# Substitutions in a two-helix minibinder against a Colletotrichum glutathione transferase

The binder covers a largely helical surface of a glutathione transferase from Colletotrichum, where aromatic and aliphatic side chains lie alongside loops and charged residues. All structures and binding outcomes here are computed, and none has been checked by experiment.

Target sequence: MSIKLWGSVTSACTHRVLITLNELGLKYNLTQVNLMRGEQRDPAYIEEQHPFGRIPVIHDGDLQLFKFRAICRYLVTKYGGPSSSLDAVTLCNEKLWKNPAEPANPLEEEKATAMFKTALDYYENFLGSSAYLAGNESSLADVYVFTWMPYIKLLGLYEEVAGRPNVEDLWKRVSSRSAWKSAVKDMPQ

Starting binder, 66 residues: SLKEFMEIYMPMMEALMMLIVHKIKRIRNSGDDSEESKAEIEYLKERYEQVKDDYEEVEEFVEELQ

This is the structural model for those sequences.
């Protein structure tokens, strides 16, 4: 029942995992990884614990897990912790799975729609002086934003994109490229 | 810059997660037990997991840049 943790007590990510472990009353063993000495880059650490040389990492028996938010979600899910002190993903999971009878809240929809529109407003303004989201040539930034366009349509939000001519023009330019079409042919419309 | 792009991208991803959850709740709260509604809920759950996984990757990447 002892969780093994590799991390640094000065790392905010490790500290979040430690707080979660303590709130759950779980026993753990912390192995310090000295970031100032580059121990996260040691070949043994990369081979055994984290392929990209990062912290924190846990072992729970045979399970190895990294990314501190995924670790915290796993611990709360498996060991039954309070979800109210965690992040947006944990709050969404709680609303989705633990309270299925709770009515859909229009104020939460309004807030999320406003967040989405604020991001689109930023991109619309930026594209007034740039051909693409990271400069005048296409990049992964454009791919990250536009891989979700089919889901934007599914959620009934495409009119917000269409109302922003620079964003919509970029989408049309990016989505017409053959590399994009090949990459997304199995995604929903 | 890439960091500035990611700082705007993260709230956008949070909004998408919240809206998917909201849509699932509206279907559940409607009382529609049809196979079409059940299939839509499962599809939306799958989409939610994809958005969540991408958000977690960006979160960790941004924190490592600091």
């Amino acid at each position: 029942m002892s969780i093994k943790l590799w991390g640094s007590v000065t790392s905010a990510c490790t500290h979040r995992v430690l707080i979660t472990l303590n709130e759950l009353g779980l026993k753990y063993n912390l192995t310090q990884v000295n970031l100032m000495r580059g121990e996260q880059r040691d070949p043994a650490y990369i081979e055994e614990q984290h392929p990209f040389g990062r912290i924190p990492v846990i072992h729970d028996g045979d399970l190895q897990l990294f990314k501190f938010r995924a670790i915290c979600r796993y611990l709360v899910t498996k060991y039954g912790g309070p979800s109210s002190s965690l992040d947006a993903v944990t709050l969404c999971n709680e609303k989705l799975w633990k309270n299925p009878a709770e009515p859909a809240n229009p104020l939460e929809e309004e807030k999320a729609t406003a967040m989405f529109k604020t991001a689109l407003d930023y991109y619309e303004n930026f594209l007034g002086s740039s051909a693409y989201l990271a400069g005048n040539e296409s990049s992964l930034a454009d791919v990250y934003v536009f891989t979700w366009m089919p889901y934007i349509k599914l959620l009934g939000l495409y009119e917000e994109v269409a109302g922003r001519p620079n964003v919509e023009d970029l989408w049309k330019r990016v989505s017409s490229r053959s590399a994009w079409k090949s990459a997304v042919k199995d995604m929903p419309q | 810059s890439l960091k500035e792009f990611m700082e705007i991208y993260m709230p956008m991803m949070e909004a998408l997660m919240m809206l998917i959850v909201h849509k699932i709740k509206r279907i559940r709260n409607s009382g529609d037990d049809s196979e079409e509604s059940k299939a839509e809920i499962e599809y939306l759950k799958e989409r939610y997991e994809q958005v969540k996984d991408d958000y977690e990757e960006v979160e960790e990447f941004v924190e490592e840049l600091q």

Each candidate is made from and compared with the reference, the best design so far, initially the starting binder.

## Candidate 1: A15→L + R28→S + E56→W

In binder helix 1, A15 nestles against target A112, M115 and F116, and R28 hydrogen-bonds to the target L96 backbone. In helix 2, E56 pairs with target R73. The calculation strongly disfavors this candidate. No reliable placement emerges; leucine may overfill the alanine site, but its effect is not isolated.

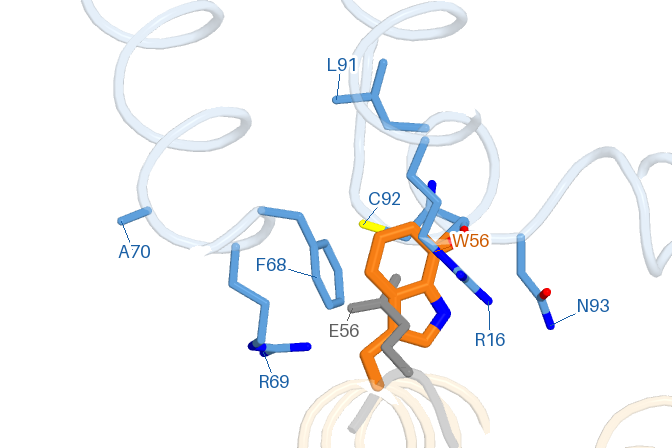
E56→W near target R16, F68 and R69, with the old side chain gray, the new one orange and target residues blue. Dashes in these pictures mark polar contacts in a single prediction; the text follows the consensus of the predictions, so the two can differ.

## Candidate 2: K25→R + R47→Y

Binder K25 forms a salt bridge with target E102, and binder R47 hydrogen-bonds to target Y151. Predicted binding is weaker. R25 keeps its bridge and adds one to target E108, while Y47 rests against target W148 and Y151 without the hydrogen bond. Losing that bond or the positive charge may outweigh the gain.

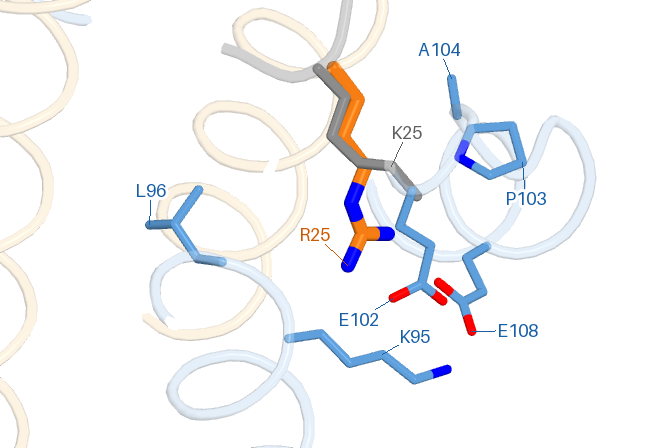
K25→R beside target E102, P103, A104 and E108.

## Candidate 3: V21→A + E56→Q + E57→K

Binder V21 lies against target C92, K95 and L96; E56 pairs with target R73, and E57 has no consistent partner. These substitutions are expected to hurt. The binder moves, A21 retains only target L96, and Q56 merely grazes target R69. Reduced nonpolar contact and the missing salt bridge are both plausible costs.

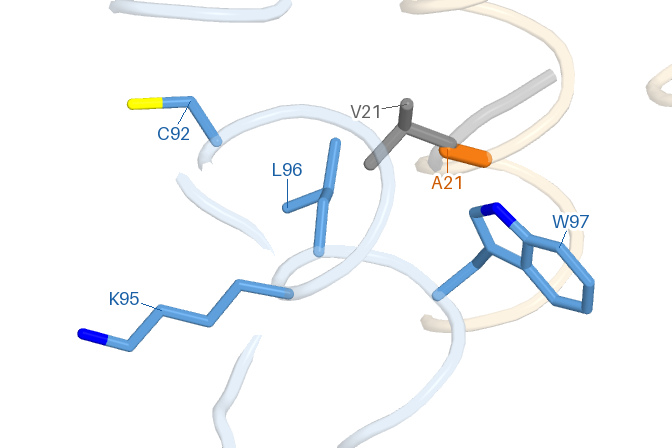
V21→A beside target C92, K95, L96 and W97.

## Candidate 4: N29→S + R47→K + Y48→F

Binder N29, R47 and Y48 hydrogen-bond to the target's A104 backbone, Y151 and N93, respectively. The candidate is predicted to bind more weakly. K47 preserves its bond, but the binder repositions and neither S29 nor F48 keeps a regular contact. Serine is probably too short for the loop, and phenylalanine lacks tyrosine's hydrogen-bonding hydroxyl.

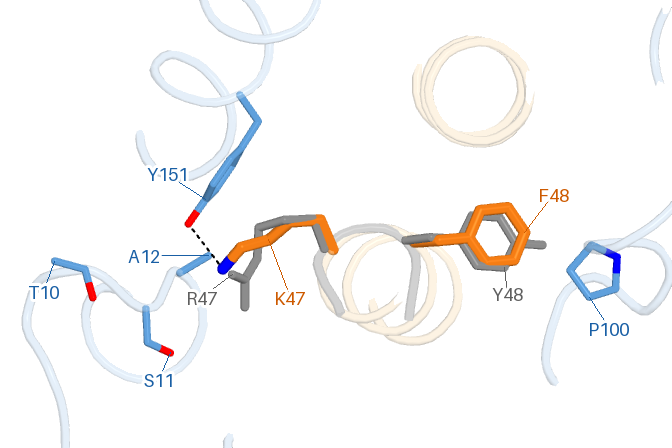
Y48→F + R47→K, with the old binder overlaid on the new pose and target S11, P100 and Y151 drawn.

## Candidate 5: E14→M + V21→L

Binder E14 touches target A88, and V21 sits against target C92, K95 and L96. The calculation disfavors the pair. Neither replacement engages the target consistently, and binder N29 and Y48 lose their hydrogen bonds. Extra hydrophobic bulk appears unhelpful when its shape does not fit.

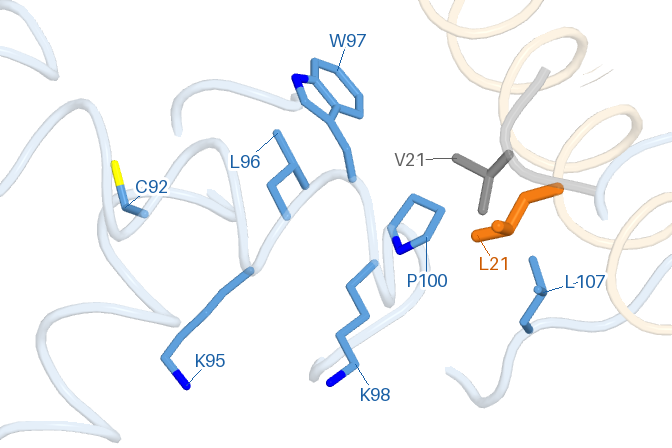
V21→L near target C92, K95, L96 and W97.

## Candidate 6: M6→L + M13→F + E64→D

Binder M6 and M13 contact target Y144 and W148, respectively, while E64, late in helix 2, pairs with target R54. Weaker binding is predicted. L6 leaves Y144 and D64 loses the salt bridge, perhaps for lack of reach. F13 still meets W148, but the binder shifts and its Y9, Q50 and D54 lose interactions with that ring.

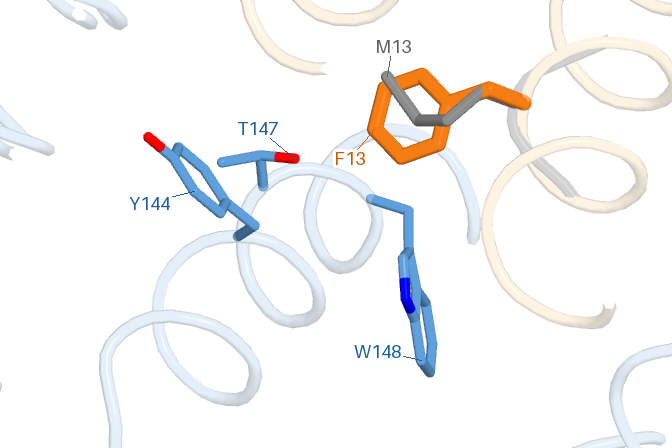
M13→F by target Y144, T147 and W148, with the old binder overlaid on the new pose.

## Candidate 7: V21→I + K25→R

Binder V21 contacts target C92, K95 and L96; one turn along, K25 pairs with target E102. This combination is disfavored by the calculation. R25 maintains the salt bridge, whereas I21 only brushes target L96 and W97. Alanine, leucine and isoleucine have each lost contacts here, suggesting a particular fit for valine, although none is tested alone.

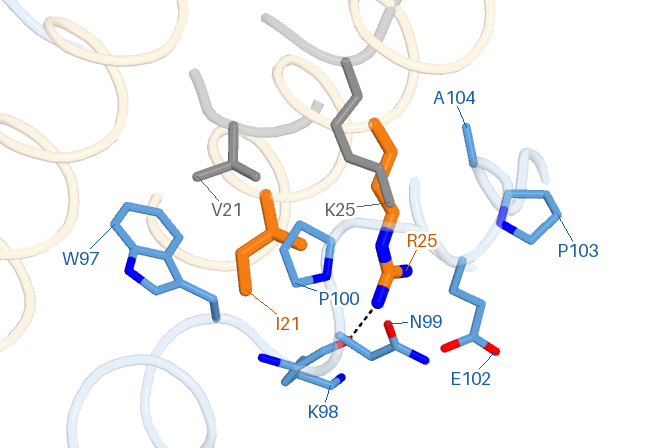
K25→R + V21→I near target W97, E102, P103 and A104.

## Candidate 8: I8→W + M12→S + M13→T

In helix 1, I8 touches target A119, Y122 and Y123, M12 touches target F116 and A119, and M13 touches target W148. Predicted binding is essentially unchanged, and the reference stays. W8 extends to target M115 and T118, and T13 hydrogen-bonds to W148. These gains may offset the faint contacts of S12 and the loss of binder Y9's bonds to target Y144 and W148.

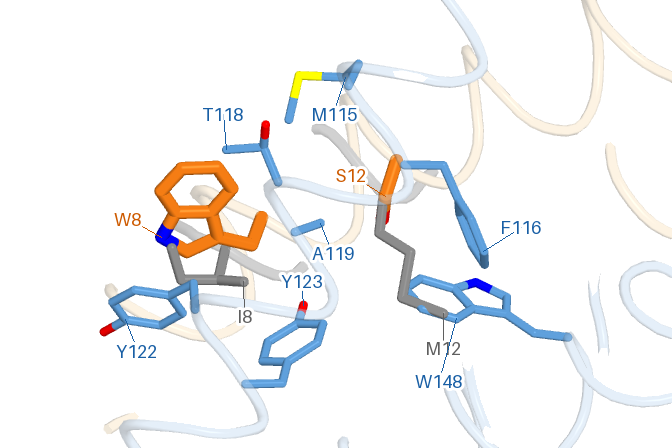
I8→W + M12→S among target M115, F116, A119, Y122 and Y123.

## Candidate 9: Y9→F + Y48→T + D54→V

Binder Y9 hydrogen-bonds to target W148 and the Y144 backbone. Y48 engages target C92, N93 and L96, and D54 leans on target W148. Much weaker binding is predicted. F9 stays among the aromatic rings without those bonds, T48 only skims L96, and V54 has no lasting contact. The damage may lie largely in helix 2, though the effects cannot be separated.

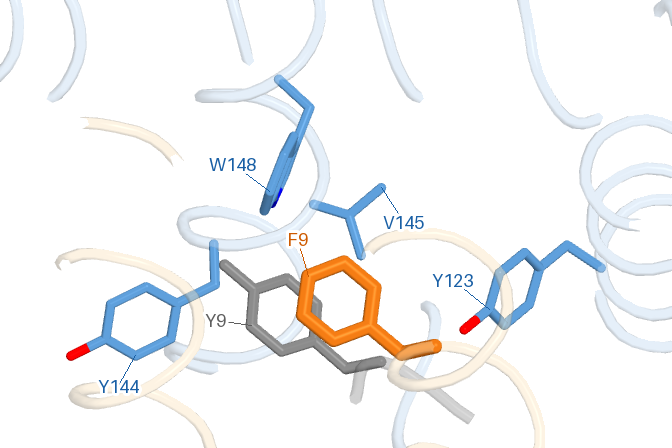
Y9→F among target Y123, Y144, V145 and W148.

## Candidate 10: A15→L + L16→W + D54→L

Binder A15 faces target A112, M115 and F116. L16 contacts target F116 and W148, and binder D54 also touches W148. The set is expected to hurt severely, and the complex cannot be modelled with confidence. A15→L has now accompanied this result twice, suggesting crowding, to which the neighboring tryptophan could add.

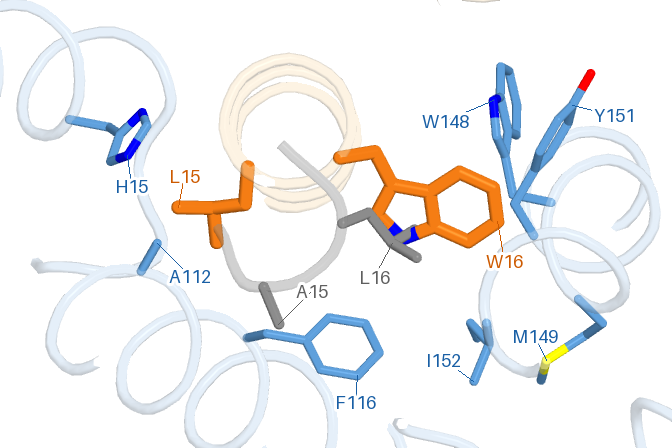
L16→W + A15→L near target A112, F116, W148 and I152.

## Candidate 11: Y43→D + E59→F + E64→Q

Along helix 2, Y43 rests on target L154 and P188, while E59 and E64 form salt bridges with target R69 and R54. The calculation disfavors the candidate. The binder settles differently, with none of the replacements holding a contact. Removing charge pairs and an aromatic surface probably loosens this helix.

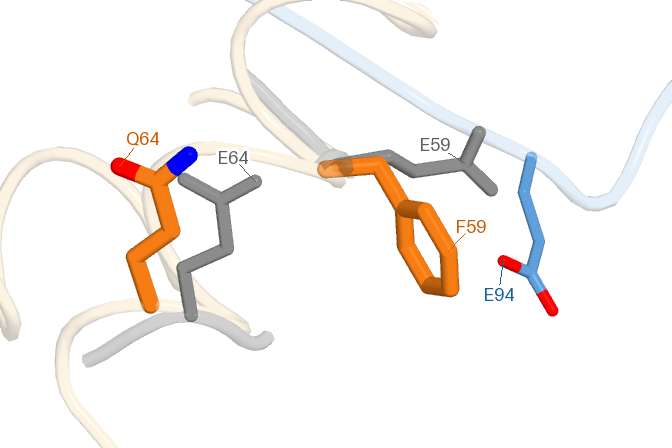
E59→F + E64→Q, with the old binder overlaid on the new pose and target E94 drawn.

## Candidate 12: I8→M + E14→R + E64→D

Binder I8 contacts target A119, Y122 and Y123, E14 touches target A88, and E64 pairs with target R54. Modelled binding weakens. M8 keeps the same partners, but the binder moves, R14 only grazes target M115, and D64 again has no salt bridge. The charge reversal or the shorter acid may be responsible.

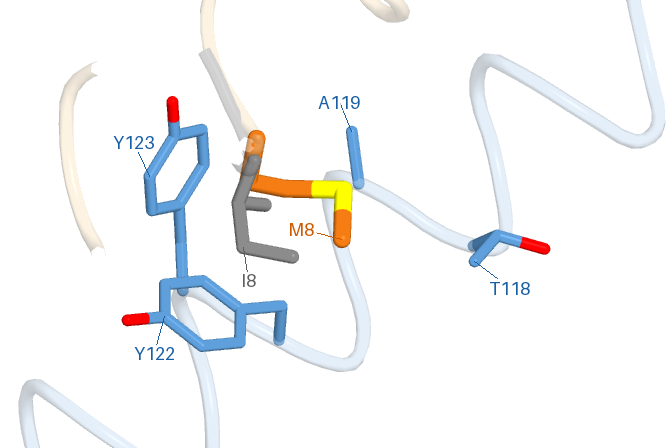
I8→M by target A119, Y122 and Y123, with the old binder overlaid on the new pose.

## Candidate 13: Q50→S + V51→A + D54→R

Q50, V51 and D54, in the middle of binder helix 2, all lie against target W148. The candidate is predicted to bind more tightly and becomes the reference. S50 lightly touches target Y151, and A51 contacts that tyrosine and hydrogen-bonds to it through its own backbone. Binder R54 reaches target Y144 and T147, while binder Y9 trades its bond to W148 for one to T147. Smaller residues may let the helix seat against Y151, with arginine supplying reach.

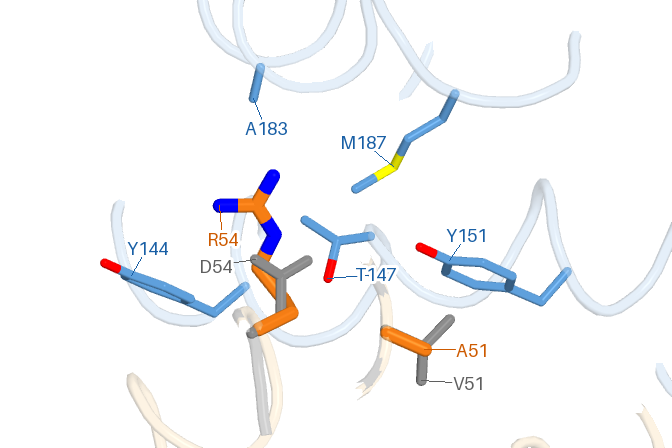
D54→R + V51→A by target Y144, T147 and Y151, with the old binder overlaid on the new pose.

## Candidate 14: L19→M + R47→M + E63→R

In the new reference, L19 contacts target E109, A112 and L155, R47 contacts target Y151, L154 and P188, and E63 touches target C13. The calculation heavily disfavors these substitutions. M19 leaves E109 but gains neighbors including target F116 and L157, M47 keeps its partners, and R63 brushes target F68. Binder Y9 loses its bond to target T147, but the contacts do not explain so large a decline.

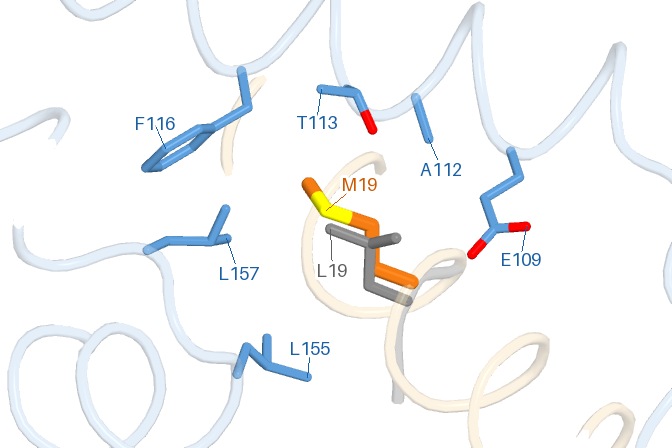
L19→M among target E109, A112, F116, L155 and L157.

## Candidate 15: I8→T + Y9→F

Binder I8 touches target A119, Y122 and Y123. Y9 lies against target Y144 and W148 and hydrogen-bonds to target T147. The pair is favored by the calculation and joins the substitutions of candidate 13 in the reference. T8 retains both tyrosines, while F9 gives up the T147 bond and gains target V145. The ring seems to matter more than the hydroxyl here, so candidate 9 may have suffered from its other substitutions or its different helix 2.

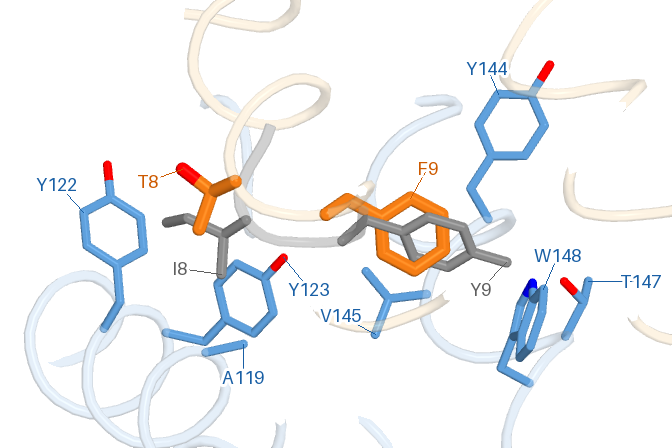
Y9→F + I8→T among target Y122, Y123, Y144, V145 and W148.

## Candidate 16: M18→K + R47→Y

Binder M18 sits among target L91, C92, K95 and A112. R47 contacts target L154 and hydrogen-bonds to the target P188 backbone. Predicted binding is far weaker. The binder is displaced, K18 only skims A112, Y47 lacks the backbone bond, and binder H22 loses its hydrogen bond to target E108. A charge probably suits the largely nonpolar methionine site poorly, though R47→Y also appears in disfavored candidate 2.

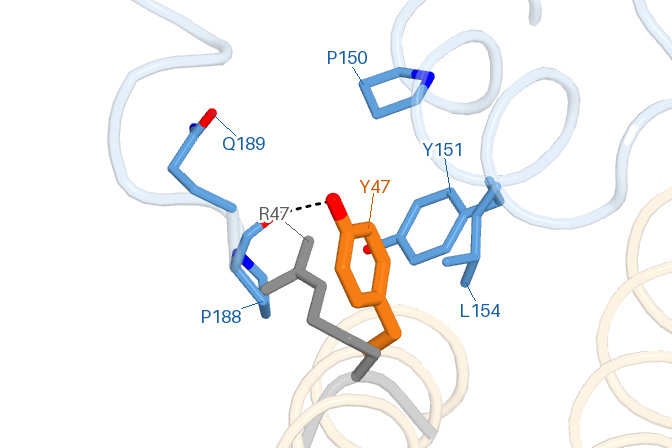
R47→Y by target Y151, L154 and P188, with the old binder overlaid on the new pose.

## The final design and what the target wants

The best design is candidate 15, carrying I8→T + Y9→F + Q50→S + V51→A + D54→R. Its interface is confidently modelled, and it is predicted to bind much more tightly than the start.

Final sequence: SLKEFMETFMPMMEALMMLIVHKIKRIRNSGDDSEESKAEIEYLKERYESAKDRYEEVEEFVEELQ

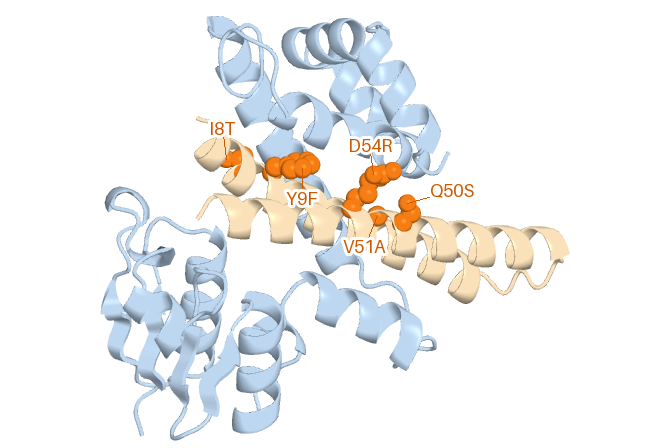
The final complex, with the target pale blue, the binder pale orange and side chains that differ from the start as orange spheres.

The predictions favor a nonpolar face on binder helix 1. Aromatic F5 and F9 sit by target Y123 and V145, while M12, M13, L16, M17 and L19 cover the region around target F116, W148 and L155. Small A15, uncharged M18 and compact V21 complete that face. Beyond them, polar H22, K25, R26 and N29 engage the target's loop backbone and its E102, E108 and E109.

On helix 2, the favored combination is small residues at 50 and 51 beside target Y151, with arginine at 54 against target W148, Y151 and M187. Binder R47 and Y48 supply hydrogen bonds to target P188 and N93, and glutamates at 56 and 59 pair with target R69.

Since substitutions always come in groups, preferences at single positions remain inferences. With that limit, the predictions argue against enlarging binder A15, resizing V21, placing a charge at 18, putting tyrosine at 47, replacing Y48, or removing the acids of helix 2 that meet target arginines.